Designing a minibinder against NADH dehydrogenase subunit E

The target is bacterial NADH dehydrogenase subunit E, or possibly one domain of it: MNISVCIGSSCHLKGSYDIINVFKRMIAQNQLAEQVNLSASFCLGKCQQGVAVRIDDEIVTGVNPENAEEIFREKVMKELQ

The starting binder has 67 residues: SSGYSPKAIKKVDKLIEKARDAKKNGGEFPLMDVFKEIEDDADDDDPDYVDQATELFFKRAAAIAAS

Predicted structure:
Amino acid sequence: MNISVCIGSSCHLKGSYDIINVFKRMIAQNQLAEQVNLSASFCLGKCQQGVAVRIDDEIVTGVNPENAEEIFREKVMKELQ
Amino acid sequence: SSGYSPKAIKKVDKLIEKARDAKKNGGEFPLMDVFKEIEDDADDDDPDYVDQATELFFKRAAAIAAS
């Protein structure tokens, strides 16, 4: 499973970095390092209301540090079951 | 400069080419490899090194994205 976090525009960088740290932490805590690959992307095209995150072929918009854990649990962990 | 340790600056100078190459070649680079390369150089003599290198890497990557 591949996760890509948009790091376009410097105005979103602080939010992207926090989200990346949440995902990194959840991968480590749930021992998913061999199942989940975390990348950064320069262009996902949908940064209007938060950070765009691609999970395999799905783009999830509106990601922020407050909802990143729920999104990871719902979109990543549930799919790996 | 005086805000980051020389070790962090040198490591990021090497790693940032992955981000430049990714921008030229279609847009993604592996973060887990970047984190591993930074963490493999950690030692007790520079306890802030990992945080500084990680922060500096993302700051420079954001500048590449904006250019």

The site combines a target strand running through L38, S39, A40 and S41, a helical face bearing L13, Y17, I20 and K24, and loop residues including I7 and F42. The binder pairs a short strand with the target's and sets its helices against the surrounding side chains.

All structures and binding outcomes here come from computation, not measurement. Each step makes changes to the binder and is compared with the baseline, the best design up to that point.

1. What does P30S do in the binder's strand? P30 only grazes target L38 and S39, and the change is computed to be favorable, so it enters the baseline. Serine makes the same faint contacts. A possible reason lies in the backbone, which serine leaves freer than proline to adopt a strand shape.

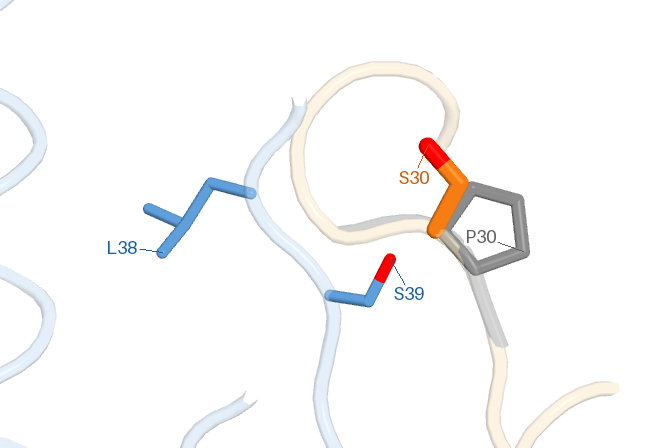
P30S beside target L38 and S39, with the old side chain in gray, the new one in orange and target residues in blue. In every panel, a dashed line is a polar contact in that particular model; the discussion ignores those that don't recur across predictions.

2. How do M32L, E37D and A61V fare together? Binder M32 rests on target L38 and shares a backbone hydrogen bond with it, E37 has no lasting contact, and A61 brushes target F42. Predicted binding is about the same, and the baseline stays. L32 keeps methionine's contacts, D37 remains uninvolved, and V61 reaches target I7 and F42 without any net benefit to the set.

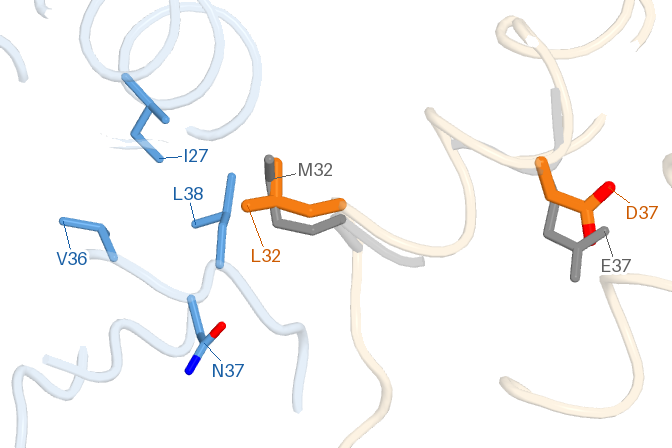
M32L and E37D, shown with target I27, V36, N37 and L38.

3. What happens with F35W in the second helix? F35 lies against target I20 and K24. The change is computed to be neutral and is set aside. Tryptophan also reaches target L38, and new contacts elsewhere include a hydrogen bond from binder S30 to target N37. However, binder E39 loses its salt bridge to target K24, so gains and losses may cancel.

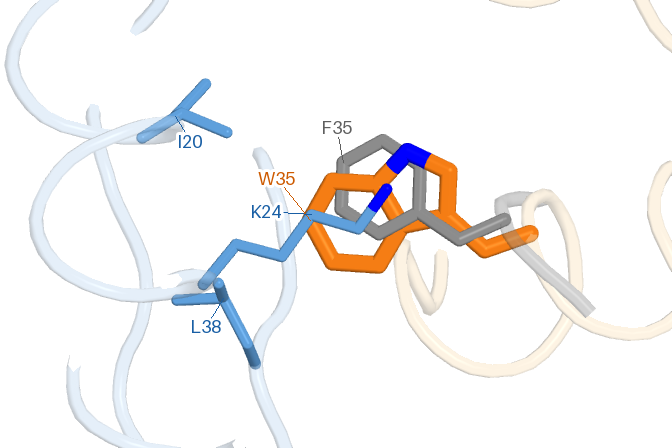
F35W with target I20, K24 and L38.

4. What is the effect of F29Y? F29, in the binder's strand, contacts target I7 and A40 and hydrogen-bonds to the A40 backbone. This variant is predicted to bind worse. Tyrosine keeps the A40 contacts but trades I7 for target F42, suggesting that the added hydroxyl fits poorly in these nonpolar surroundings.

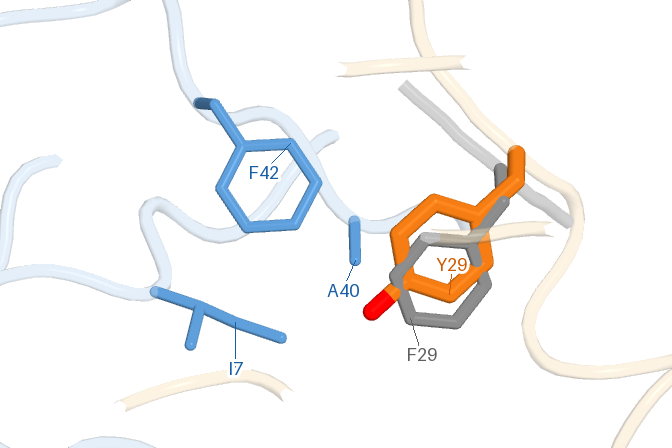
F29Y among target I7, A40 and F42.

5. And F29D? Aspartate replaces the same ring that sits against target I7 and A40. The change is computed to be strongly unfavorable, and no reliable bound arrangement emerges. Removing a hydrophobic ring and putting a charge in its place is probably costly.

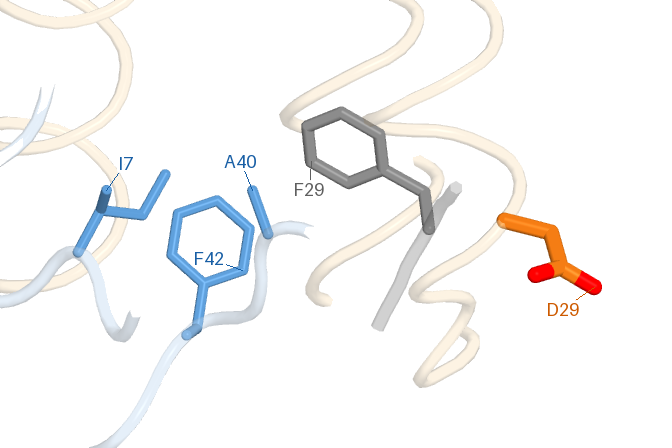
F29D, shown with target I7, A40 and F42.

6. What comes of S2P, near the binder's N-terminus? S2 lies in a loop and has no persistent contact with the target. The design is predicted to bind better and becomes the baseline. Proline makes no steady contact either, so the interface does not explain the gain.

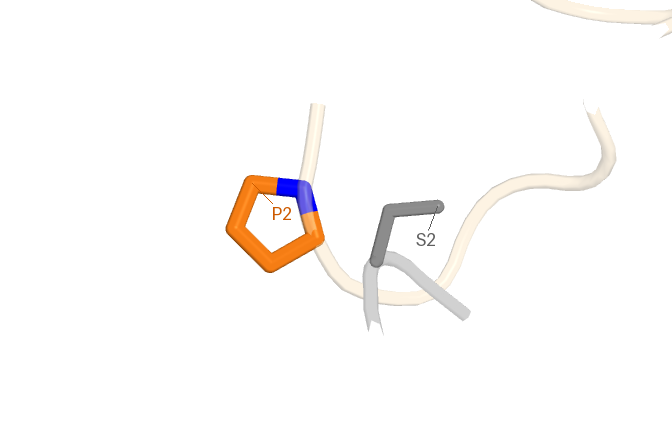
S2P, with no target residue near enough to draw.

7. How does E28R play out in the binder's strand? E28 lies against target S39 and S41 and forms a salt bridge with target R54. The reversal of charge is computed to be unfavorable. Arginine retains only the S41 contact, and the likely cost is that attraction to R54 gives way to repulsion.

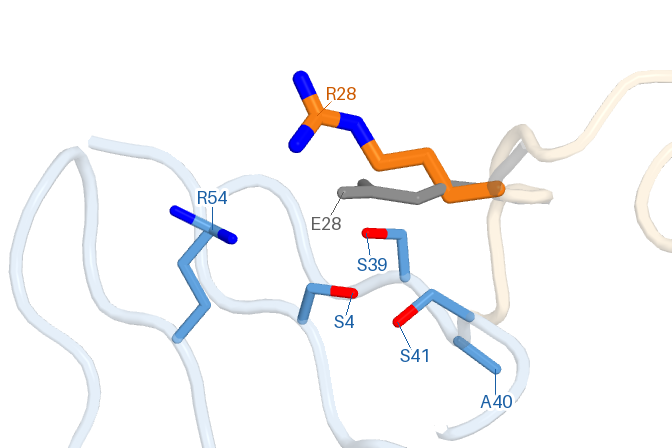
E28R with target S4, S39, A40, S41 and R54.

8. What do F58L, A61L and A65N do to the third helix? F58 covers target Y17 and I20, A61 skims target I7, L13 and F42, and A65 sits against target G8 and F42. The combination is predicted to bind much worse. L58 loses I20, L61 meets I7, and N65 hydrogen-bonds to the I7 backbone while touching L13 and F42. Despite some new contacts elsewhere, binder A19 and I64 both leave F42. Disturbed packing there may contribute, but no single change can be blamed.

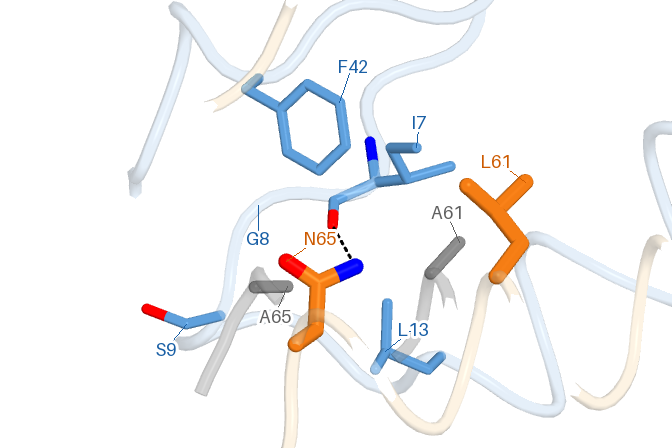
A65N and A61L with target I7, G8, S9, L13 and F42.

9. What about F29W? In this baseline, F29 touches target I7, A40 and F42 and has its backbone bond to A40. The predicted result is much worse binding. Tryptophan keeps all those partners, so the contacts offer no explanation. Taken with tyrosine and aspartate, it suggests a space suited to phenylalanine's size and lack of polar groups.

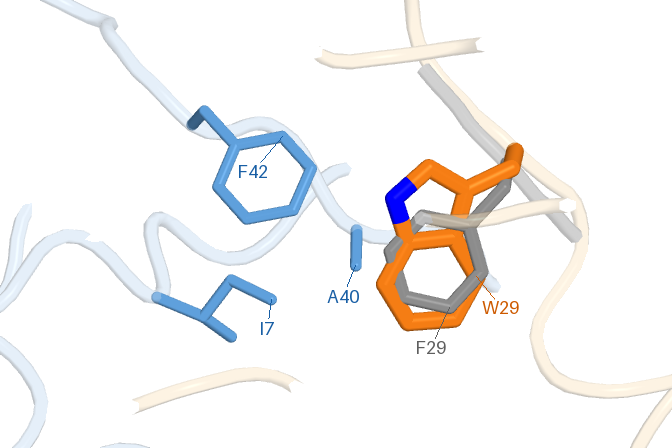
F29W among target I7, A40 and F42.

10. How does A65L fare alone? A65 is the small side chain next to target G8 and F42. Enlarging it is computed to be highly unfavorable. Leucine adds a contact with target I7, but binder A19, A22 and I64 all lose hold of F42. The extra bulk probably pries this cluster apart, which may also apply to asparagine in step 8.

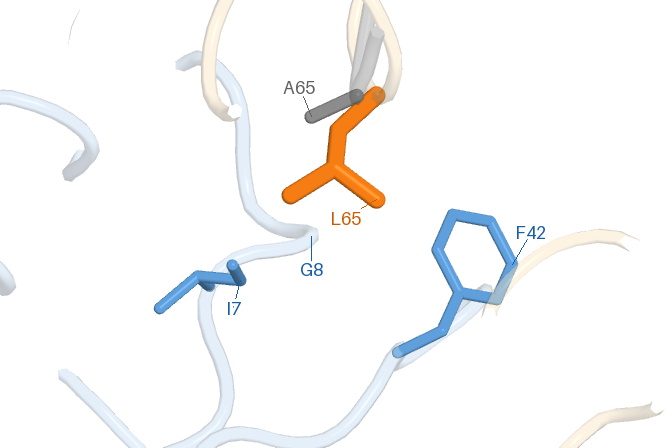
A65L beside target I7, G8 and F42.

11. What does E28D do? It shortens the glutamate that touches target S39 and S41 and pairs with target R54. Predicted binding is essentially unchanged, and the baseline keeps glutamate. Aspartate preserves the salt bridge and the S39 contact, losing S41 but hydrogen-bonding to target S4. Set against E28R, this suggests that charge matters more here than length.

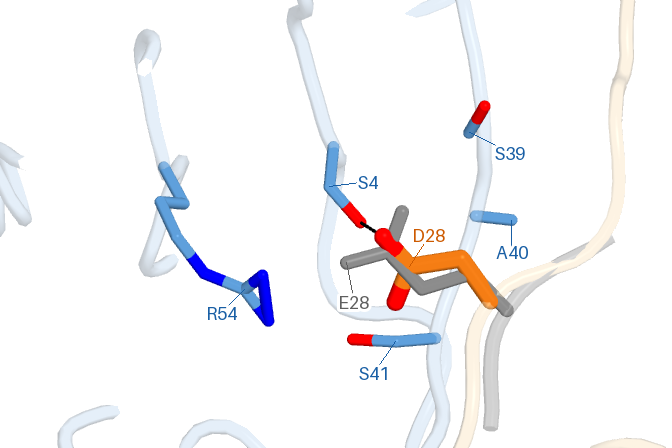
E28D with target S4, S39, A40, S41 and R54.

12. What follows from E28K, L31G and F58H together? Binder E28 pairs with target R54, and F58 covers target Y17 and I20. Binder L31 nestles among target I20, L38, S39 and A40, with a backbone bond to L38. The variant is predicted to bind far worse, and the model cannot place it with confidence. Reversing a charge, deleting a central side chain and making a ring more polar could each hurt, but their shares are unknown.

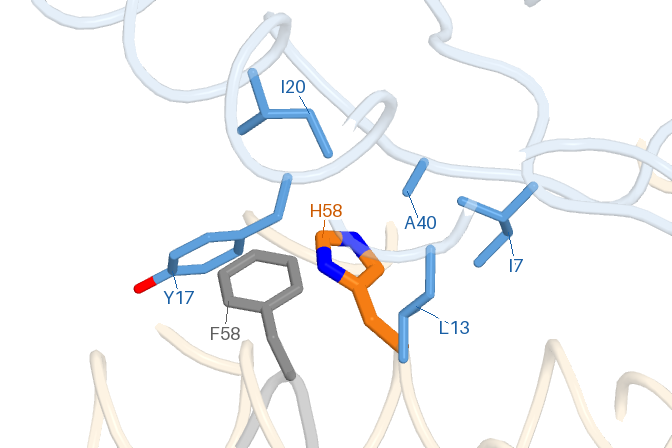
F58H, shown with target I7, L13, Y17, I20 and A40.

13. How do F35W, A61L and A62M work as a set? F35 rests on target I20 and K24, A61 lightly touches target I7, L13 and F42, and A62 meets L13. Together they are computed to be favorable, and all three join the baseline. W35 adds target L38, L61 settles on I7, and M62 stays on L13. Binder G27 gains a backbone bond to F42, S30 bonds to target N37, and M32 reaches target I27. Binder A19 leaves F42, F29 leaves I7, and the E39 salt bridge to K24 disappears. Fuller nonpolar packing may outweigh these losses. F35W alone was neutral on an earlier baseline, and no change can take individual credit.

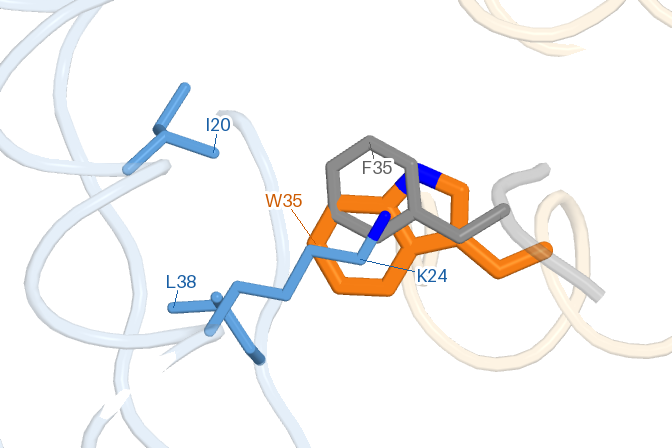
F35W, one of this step's changes, with target I20, K24 and L38.

14. What is the effect of S30Y? Binder S30 now hydrogen-bonds to target N37. With tyrosine, the design is predicted to bind much worse. The ring leans on N37 without that bond, while binder M32 loses target I27 and binder A65 loses target I7. A bulky residue here may shift the binder out of its fit.

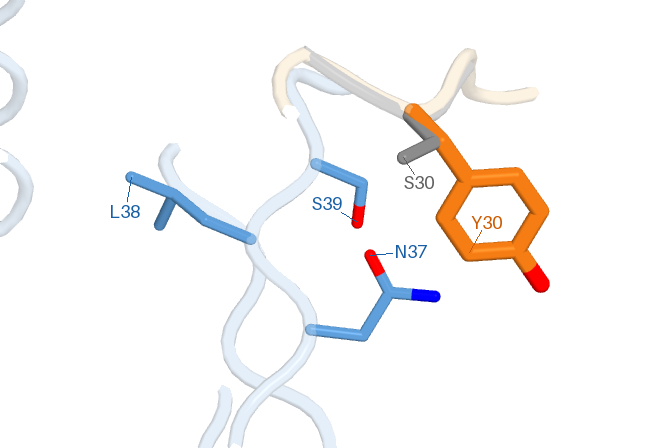
S30Y beside target N37, L38 and S39.

15. What happens with G27Y, L61M and A65W? G27, in a binder loop, has a backbone bond to target F42, L61 contacts target I7, and A65 now touches I7 and target L13. The set is computed to be strongly unfavorable. Y27 has no stable contact, M61 stays on I7, and W65 spreads across target I7, A40, S41 and F42. Binder A22 and I64 lose F42, as with A65L. Crowding at position 65 is therefore plausible, though the lost G27 bond may also matter.

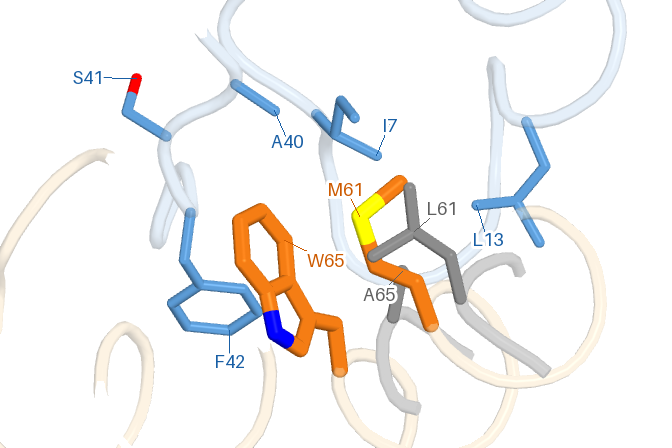
A65W and L61M with target I7, L13, A40, S41 and F42.

16. What does K10A do in the first helix? K10 has no regular contact with the target. The change is computed to make little difference and is not kept. Alanine is equally uninvolved, consistent with a position outside the interface.

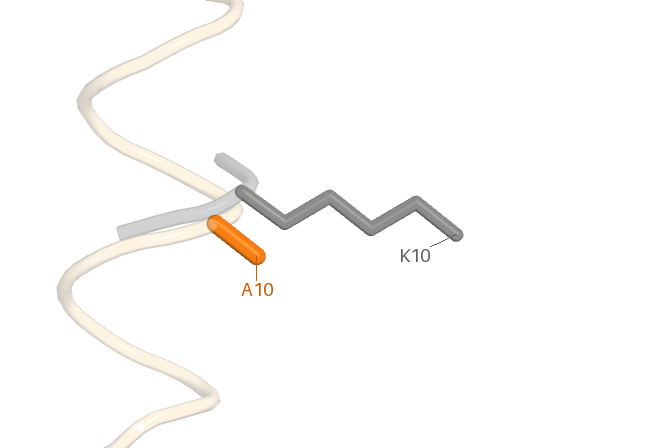
K10A, with no target residue close enough to show.

17. How does F58M turn out? Binder F58 lies across target Y17 and I20. The methionine variant is predicted to bind better and becomes the baseline. It keeps both partners, so the contacts alone do not account for the gain. Its flexible chain may fit the surface more closely while still reaching I20, which leucine missed in step 8.

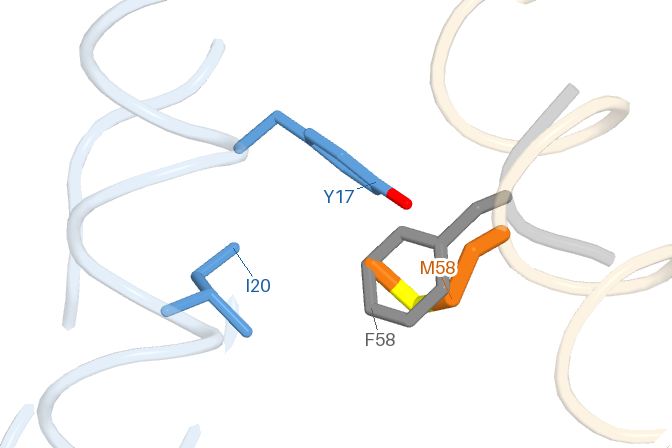
F58M against target Y17 and I20.

18. What comes of A22W? A22, in the binder's first helix, sits against target F42. The change is computed to be unfavorable and is dropped. Tryptophan hardly meets F42, and binder A65 loses target L13, although binder F29 gains F42 and E28 gains target S4 and S39. The large ring seems unable to use the space that alanine fills.

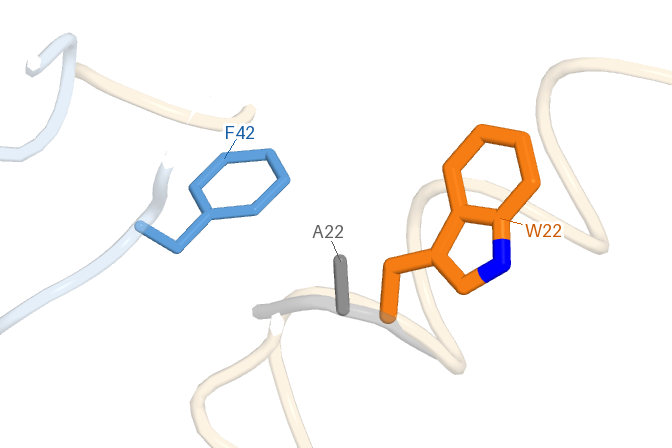
A22W beside target F42.

The best design overall is the one from step 17, carrying S2P, P30S, F35W, F58M, A61L and A62M. It has a confidently modelled interface and is predicted to bind far better than the start: SPGYSPKAIKKVDKLIEKARDAKKNGGEFSLMDVWKEIEDDADDDDPDYVDQATELFMKRLMAIAAS

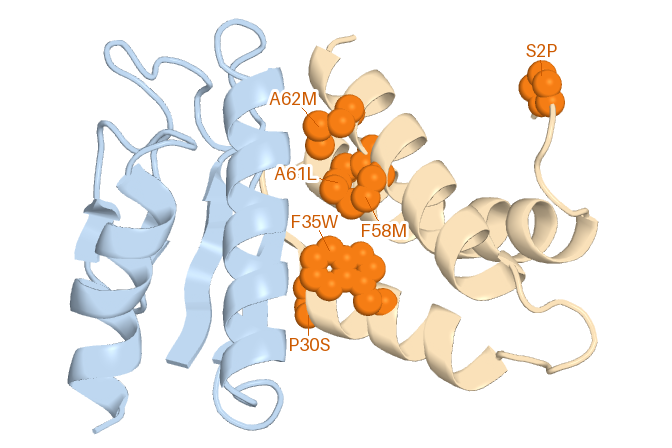
The final complex, with the target in pale blue, the binder in pale orange and side chains that differ from the start as orange spheres.

What does this target want from a binder? The predictions favor backbone pairing along target L38 to F42, supplied by binder G27, F29, L31 and M32. Along that stretch, they favor an acidic residue at 28 facing target R54, phenylalanine at 29 against target A40, and serine at 30 beside target N37.

They also favor nonpolar coverage next to the strand. Binder L31, W35 and M58 surround target I20, M58 and M62 cover target Y17 and L13, and L61 meets target I7. Methionine at 58 is supported by a single change, whereas the gain from W35, L61 and M62 is seen only as a set.

Around target F42 and I7, the predictions favor keeping alanine at binder positions 22 and 65, where larger residues may gain contacts but cost others. They weigh against a positive charge at 28, tyrosine, tryptophan or aspartate at 29, and a bulky ring at 30.